How can a protein grip a surface where exposed strand backbone, greasy side chains and acidic groups lie side by side? Each needs a different partner to make up for the water it loses. That is the problem facing a nanobody against this superoxide dismutase family protein from Bacillales.

Target sequence: MIVTGLLVMAGFTLANTSNVVVEETSKVDSFPYHITTTHLDLYNRNGDVIGVAGLVQMGKHVIVKVEASGLTPGKHGFHVHENPITNGDFTTAGAHFNPTNKKHGHDNPKGAHLGDMPNLVADKDGKVDEAVILEDVSLEKGVRNSILGKSLIIHAKEDDLKTDPSGDSGDRVAGGNIPQ

Starting nanobody: DVQLVESGGGLVQPGGSLRLSCAASGFTFRLLSMGWFRQAPGKEREFIGAINVPSQTKYYAVSEKGRFTISRDNSKNTLYLQMNSLRPEDTAVYYCAAAKRFRLTVDLPINYDYWGQGTLVTVSS

Structure prediction before any mutation:
Amino acid sequence: MIVTGLLVMAGFTLANTSNVVVEETSKVDSFPYHITTTHLDLYNRNGDVIGVAGLVQMGKHVIVKVEASGLTPGKHGFHVHENPITNGDFTTAGAHFNPTNKKHGHDNPKGAHLGDMPNLVADKDGKVDEAVILEDVSLEKGVRNSILGKSLIIHAKEDDLKTDPSGDSGDRVAGGNIPQ
Amino acid sequence: DVQLVESGGGLVQPGGSLRLSCAASGFTFRLLSMGWFRQAPGKEREFIGAINVPSQTKYYAVSEKGRFTISRDNSKNTLYLQMNSLRPEDTAVYYCAAAKRFRLTVDLPINYDYWGQGTLVTVSS
Repeated sequence: MIVTGLLVMAGFTLANTSNVVVEETSKVDSFPYHITTTHLDLYNRNGDVIGVAGLVQMGKHVIVKVEASGLTPGKHGFHVHENPITNGDFTTAGAHFNPTNKKHGHDNPKGAHLGDMPNLVADKDGKVDEAVILEDVSLEKGVRNSILGKSLIIHAKEDDLKTDPSGDSGDRVAGGNIPQ
Repeated sequence: DVQLVESGGGLVQPGGSLRLSCAASGFTFRLLSMGWFRQAPGKEREFIGAINVPSQTKYYAVSEKGRFTISRDNSKNTLYLQMNSLRPEDTAVYYCAAAKRFRLTVDLPINYDYWGQGTLVTVSS
């Protein structure tokens, strides 16, 4: 579903749902652009490109915009892992990016890993089109919380946001490398 | 950890008005996408309205357009729902919801990761 954030017409629903209307405004309600600080392809275990992730620094947080397809409907764990993926083998990505030495999950009182994010939500057609907040990380080289050169991994199942080490989110089913 | 606490529910006569509040803590308030839902006994949770980020654009269920107004006060970390011209059919538990995400399907509960305990609104004479 494509939303044009540049034009608001009276009586039209910009949310692209028949049951939702937008308050009349001159403002645009879209993720402003794909022109992010950096971006990467997302691929499945077979090496097929299934989507794209775009990253932009917003204060002390990074916004991660994901457009992807080919996922099972529902929630999927989504994390920054400490190493790049090599040879198409998602296990080479290592553990979640965790320079602060915390437990998994934002719902864990001793959490979260810096690499922890909200679940991605795939719709009934297996598509993701959303942005999530990645807390307290940086797209700047040379700092401890930098995610440059790390990887993004999508898991098979929902992350419960509390169970160490991965929220019981299952196998790694897609991912890509964050450029240096 | 985001925590949401609703208040302002109660008994009101048909045609009356009520303002609900939702105090949020545990995250940068202006970065939360937030919404109001309600659930009457025996019914599915129903979308009322939302304020999305980063634009702060307001969304409403078509059925509630013109009667309800959603707003937020960043200085008080509080989301509001002003309800006017209340009817017995508006009787429900009203829930505040929040997410650290932006998605245009603002009316789907699955897109919200944090929920308050709810506040009961009863519209009856």

All structures and outcomes here are computed predictions, untested by experiment. Residues are numbered sequentially along each chain, without an antibody scheme. Every mutation is in the binder, and each mutant is made from and compared with the incumbent, the best design so far.

## Lys58Leu

Lys58, in CDR2, rests against target Glu23 and shares a backbone hydrogen bond with it. How does Lys58Leu fare against the incumbent?

It probably underperforms, and no reliable bound structure emerges. Leucine could keep the backbone bond, so the loss may reflect lysine's charge or reach.

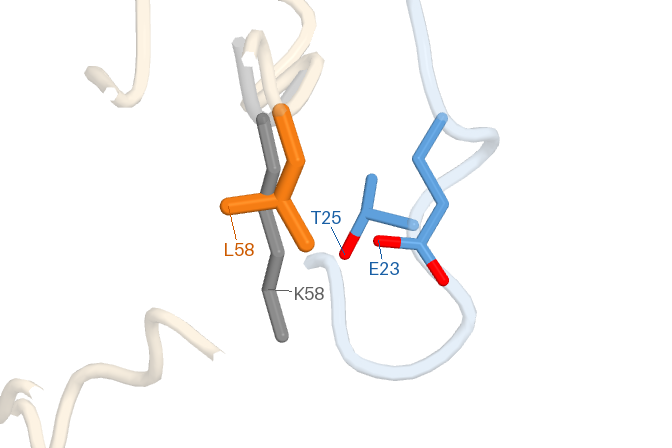
Lys58Leu beside target Glu23 and Thr25, with the old side chain gray, the new one orange and the target's residues blue. Dashes in these pictures mark polar contacts in a single prediction; a bond that most other predictions lack is treated as absent in the text.

## Arg101Ser

Arg101, in CDR3, forms a salt bridge with target Glu130 and a hydrogen bond to the backbone of target Asn119. Does Arg101Ser improve or worsen binding?

It greatly worsens predicted binding, leaving the binder's placement uncertain. Short, neutral serine presumably replaces neither interaction.

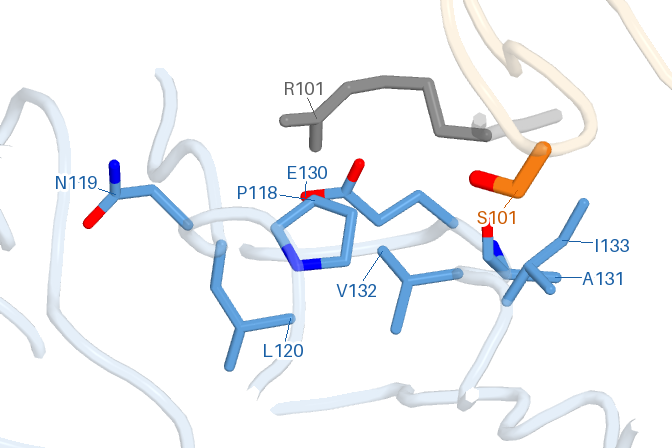
Arg101Ser overlaid on the incumbent's pose, near target Asn119 and Glu130.

## Lys100Ile

Lys100, in CDR3, lies against target Ile133 and Glu135, pairing backbones with the first and charges with the second. How does Lys100Ile alter recognition of the target?

Predicted recognition worsens sharply, with no dependable model of the complex. Isoleucine cannot form the salt bridge, which may leave the target's acid without a partner.

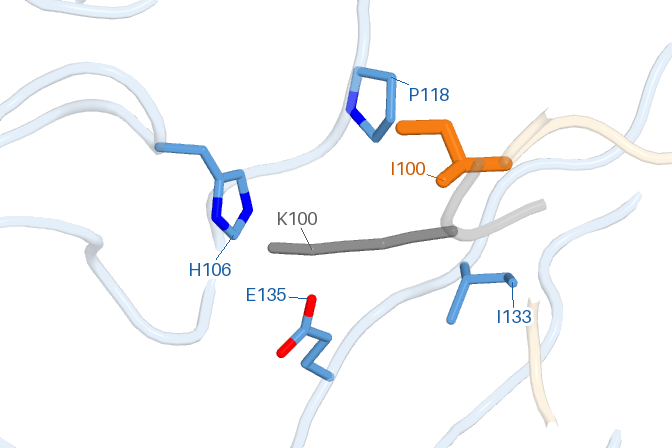
Lys100Ile with target Ile133 and Glu135.

## Asp113Tyr

Asp113, in CDR3, only grazes target Lys75 and Pro118. True or false: Asp113Tyr changes binding very little?

False; computed binding deteriorates severely, and the mutant cannot be placed reliably. Aspartate may attract the target's lysine, or tyrosine may be too bulky here.

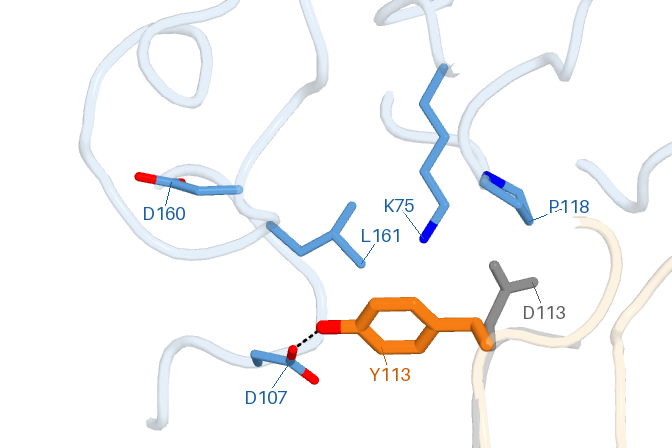
Asp113Tyr with target Lys75 and Pro118.

## Leu31Gln

Leu31, in CDR1, makes light contact with target Met58, His61 and Ile133. How does Leu31Gln compare with the incumbent?

It probably falls far short, and its bound position is unresolved. A polar amide may be costly to shield from water beside this largely nonpolar patch.

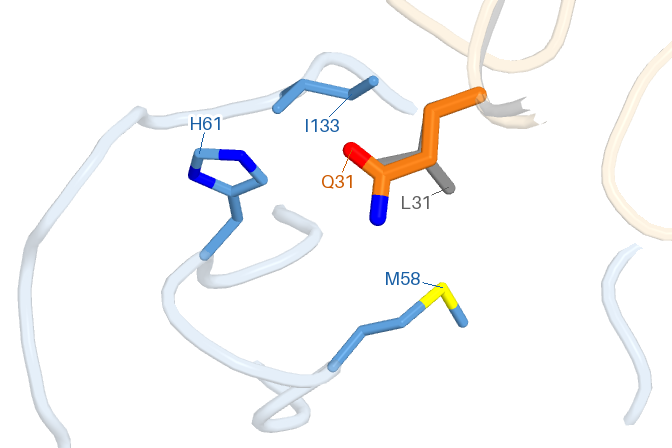
Leu31Gln overlaid on the incumbent's pose, near target Met58, His61 and Ile133.

## Lys100Met

Binder Lys100 offers target Ile133 a backbone bond and close packing, and target Glu135 a positive charge. Is Lys100Met better or worse for binding?

It is predicted to be much worse, with no trustworthy bound structure. Methionine is long and unbranched like lysine yet fares as poorly as isoleucine, which points to the missing charge.

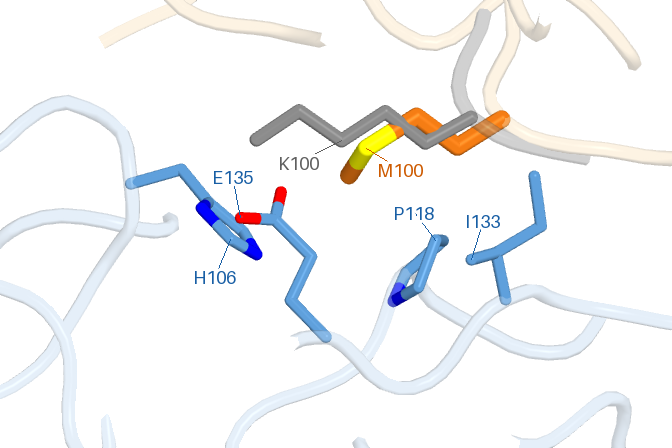
Lys100Met with target Ile133 and Glu135.

## Arg103Ser

Arg103, in CDR3, presses against target Val121 and Glu130, hydrogen-bonding to the valine's backbone and forming a salt bridge with the glutamate. What does Arg103Ser do to recognition?

Predicted recognition is about unchanged, and the incumbent stays. Serine merely brushes target Glu130, and binder Tyr59 loses its packing against target Ala15. The contacts do not explain why these losses cost so little.

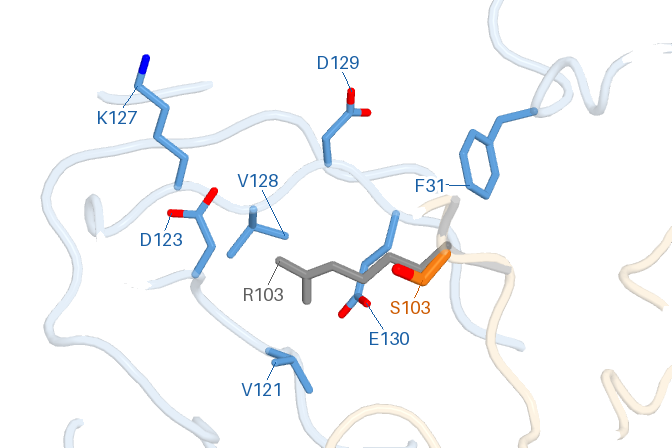
Arg103Ser with target Val121 and Glu130.

## Leu104Arg

Leu104, in CDR3, has no consistent contact with the target. True or false: Leu104Arg makes little difference to binding?

False; predicted binding improves, and this mutant becomes the incumbent. The arginine just reaches target Asp129, while binder Lys58 and Tyr59 stop packing against target Glu23 and Ala15, respectively. Loose attraction to the acid may help, as may replacing a greasy side chain that had no steady target partner.

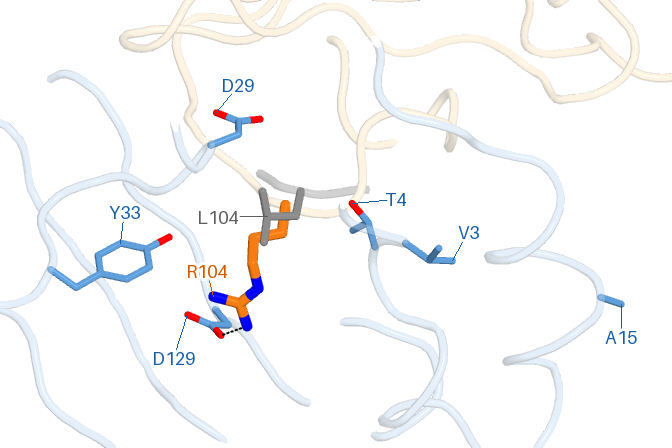
Leu104Arg with target Asp29, Tyr33 and Asp129.

## Arg101Ser alongside Arg104

With Arg104 carried forward, binder Arg101 still engages target Glu130 and the backbone of target Asn119. How does Arg101Ser fare against this incumbent?

It probably underperforms. Serine only skims target Asn119, Glu130 and their neighbours. Binder Arg103 moves its hydrogen bond from the backbone of target Val121 to that of Asn119, and binder Lys100 loses its packing against target Ile133. This loss is smaller than the earlier one, so nearby arginines may partly compensate.

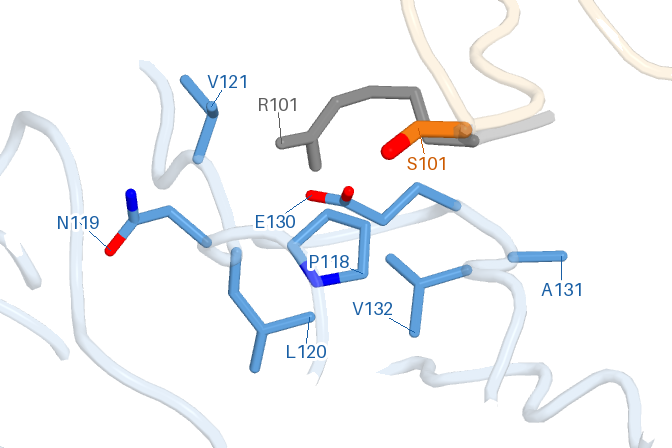
Arg101Ser with target Asn119, Val121 and Glu130.

## Arg103Ile

Binder Arg103 lies against target Val121, bonding to its backbone, and pairs with target Glu130. Does Arg103Ile help or harm binding?

It harms predicted binding badly, and no reliable complex results. Since serine was tolerated, albeit before Arg104 was present, lost charge alone is an unlikely cause. Isoleucine's branched, nonpolar bulk may sit poorly beside the acid.

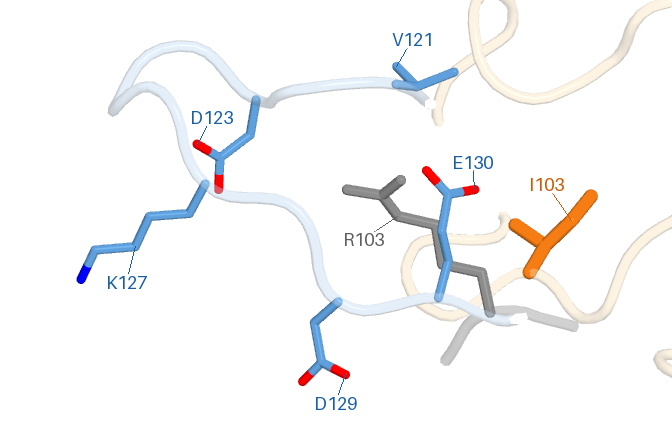
Arg103Ile with target Val121, Asp129 and Glu130.

## Lys58Tyr

In this incumbent, binder Lys58 pairs backbones with target Glu23 and forms a salt bridge with target Glu24. How does Lys58Tyr alter recognition?

Modelled recognition worsens. Tyrosine keeps the backbone bond and leans on target Thr25, but the salt bridge goes. Binder Leu31 and Val53 replace binder Phe102 against target Phe31, and binder Tyr60 loses a hydrogen bond to target Glu23. Together with the leucine result, this suggests that the acidic stretch prefers a positive neighbour.

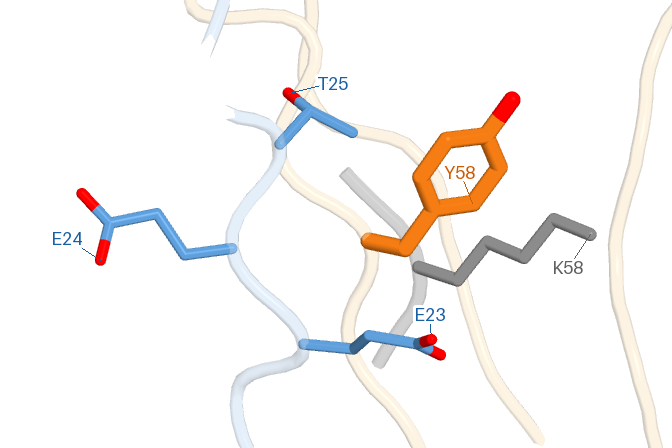
Lys58Tyr with target Glu23, Glu24 and Thr25.

## Phe27Leu

Phe27, in CDR1, sits against target Ile133 and Glu135. True or false: Phe27Leu leaves binding much as it is?

False; predicted binding deteriorates steeply, and the bound arrangement is uncertain. Leucine is also hydrophobic, so the ring's size or flat shape probably matters.

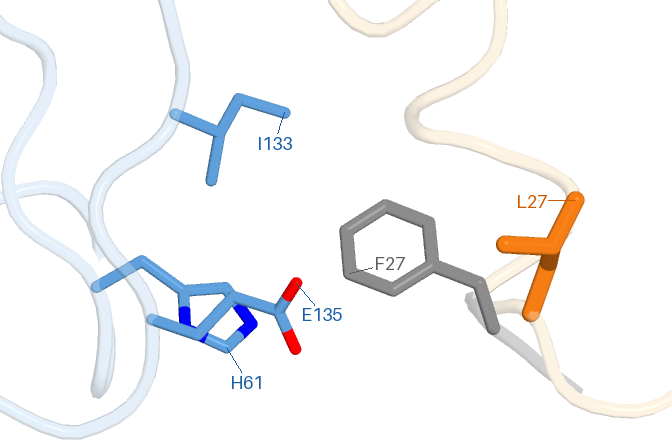
Phe27Leu overlaid on the incumbent's pose, near target His61, Ile133 and Glu135.

## Val53Pro

Val53, in CDR2, makes glancing contact with target Asp29. How does Val53Pro measure up to the incumbent?

It probably outperforms it, and the mutation is carried forward. Proline has no lasting target contact. Binder Lys58 regains its packing against target Glu23, while binder Tyr60 loses its hydrogen bond to that residue and binder Lys65 its packing against target Val21. These contacts do not explain the gain, but proline may stiffen the loop in a useful shape.

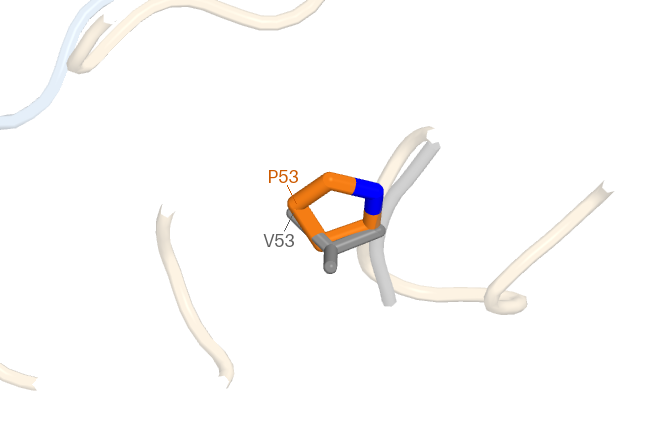
Val53Pro, with no target residue close enough to draw.

## Asn111Tyr

Asn111, in CDR3, lightly touches target Val121. Does Asn111Tyr improve or worsen binding?

It improves predicted binding, giving a new incumbent. Tyrosine settles against target Val121, while binder Arg103 gives up its packing and hydrogen bond there. An aromatic ring plausibly covers this nonpolar side chain better than a small amide does.

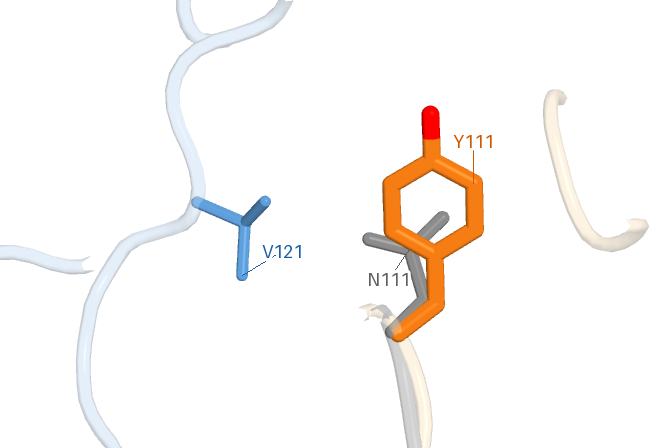
Asn111Tyr with target Val121.

## Ser55Arg

Ser55, in CDR2, now only brushes target Thr25, Lys27, Val28 and Asp29. How does Ser55Arg affect recognition?

Computed recognition is essentially unchanged, so the incumbent stays. The new residue makes a backbone hydrogen bond to target Thr25 and rests on target Val28. The cost of restraining a long, flexible side chain may offset these contacts.

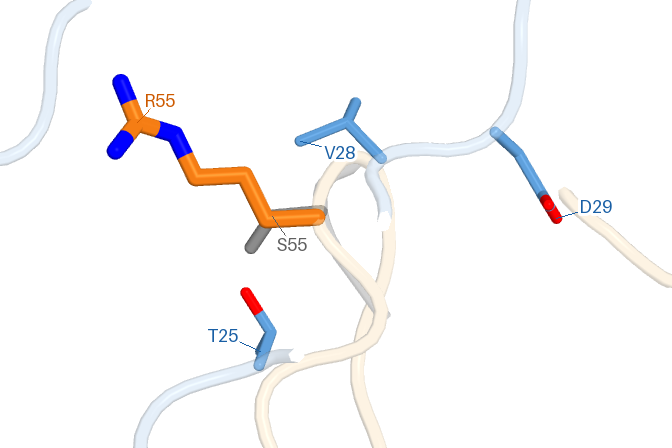
Ser55Arg with target Thr25, Val28 and Asp29.

## What the target wants

The best design carries Val53Pro, Leu104Arg and Asn111Tyr. It is predicted to bind far better than the start, through a confidently modelled interface.

Final sequence: DVQLVESGGGLVQPGGSLRLSCAASGFTFRLLSMGWFRQAPGKEREFIGAINPPSQTKYYAVSEKGRFTISRDNSKNTLYLQMNSLRPEDTAVYYCAAAKRFRRTVDLPIYYDYWGQGTLVTVSS

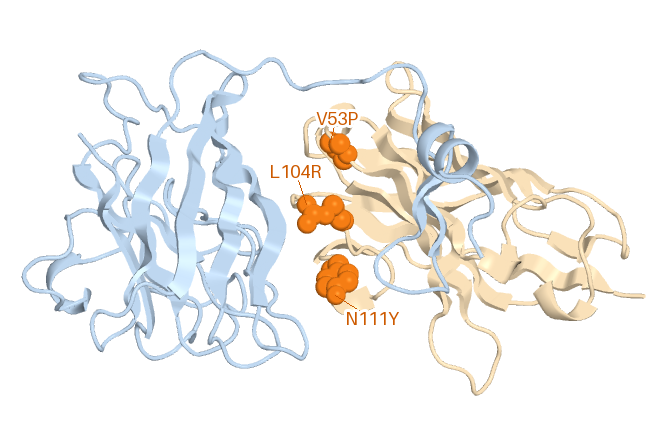
The whole final complex, with the target pale blue, the binder pale orange and the side chains that differ from the start as orange spheres.

The predictions favor a binder that pairs backbones with two stretches of the target. Binder Lys58, Tyr60 and Val62 meet target Glu23, Val21 and Asn19, while binder Lys100 and Phe102 meet target Ile133 and Ala131.

Around this frame, they favor complementary charges. These are binder Lys100 for target Glu135, binder Arg101 for target Glu130, binder Lys58 and Arg104 near other acids, and binder Asp113, which forms a salt bridge with target Lys75 in the final model. Nonpolar cover comes from binder Phe27 and Leu31 near target Ile133, and from binder Tyr111 over target Val121. Proline is preferred to valine at binder position 53, perhaps for loop shape.

The predictions argue against removing the binder's charges at 58, 100, 101 or 113, shrinking the ring at 27, or making 31 polar. Binder position 103 tolerates serine but apparently not isoleucine, and arginine at 55 adds contacts without a predicted gain.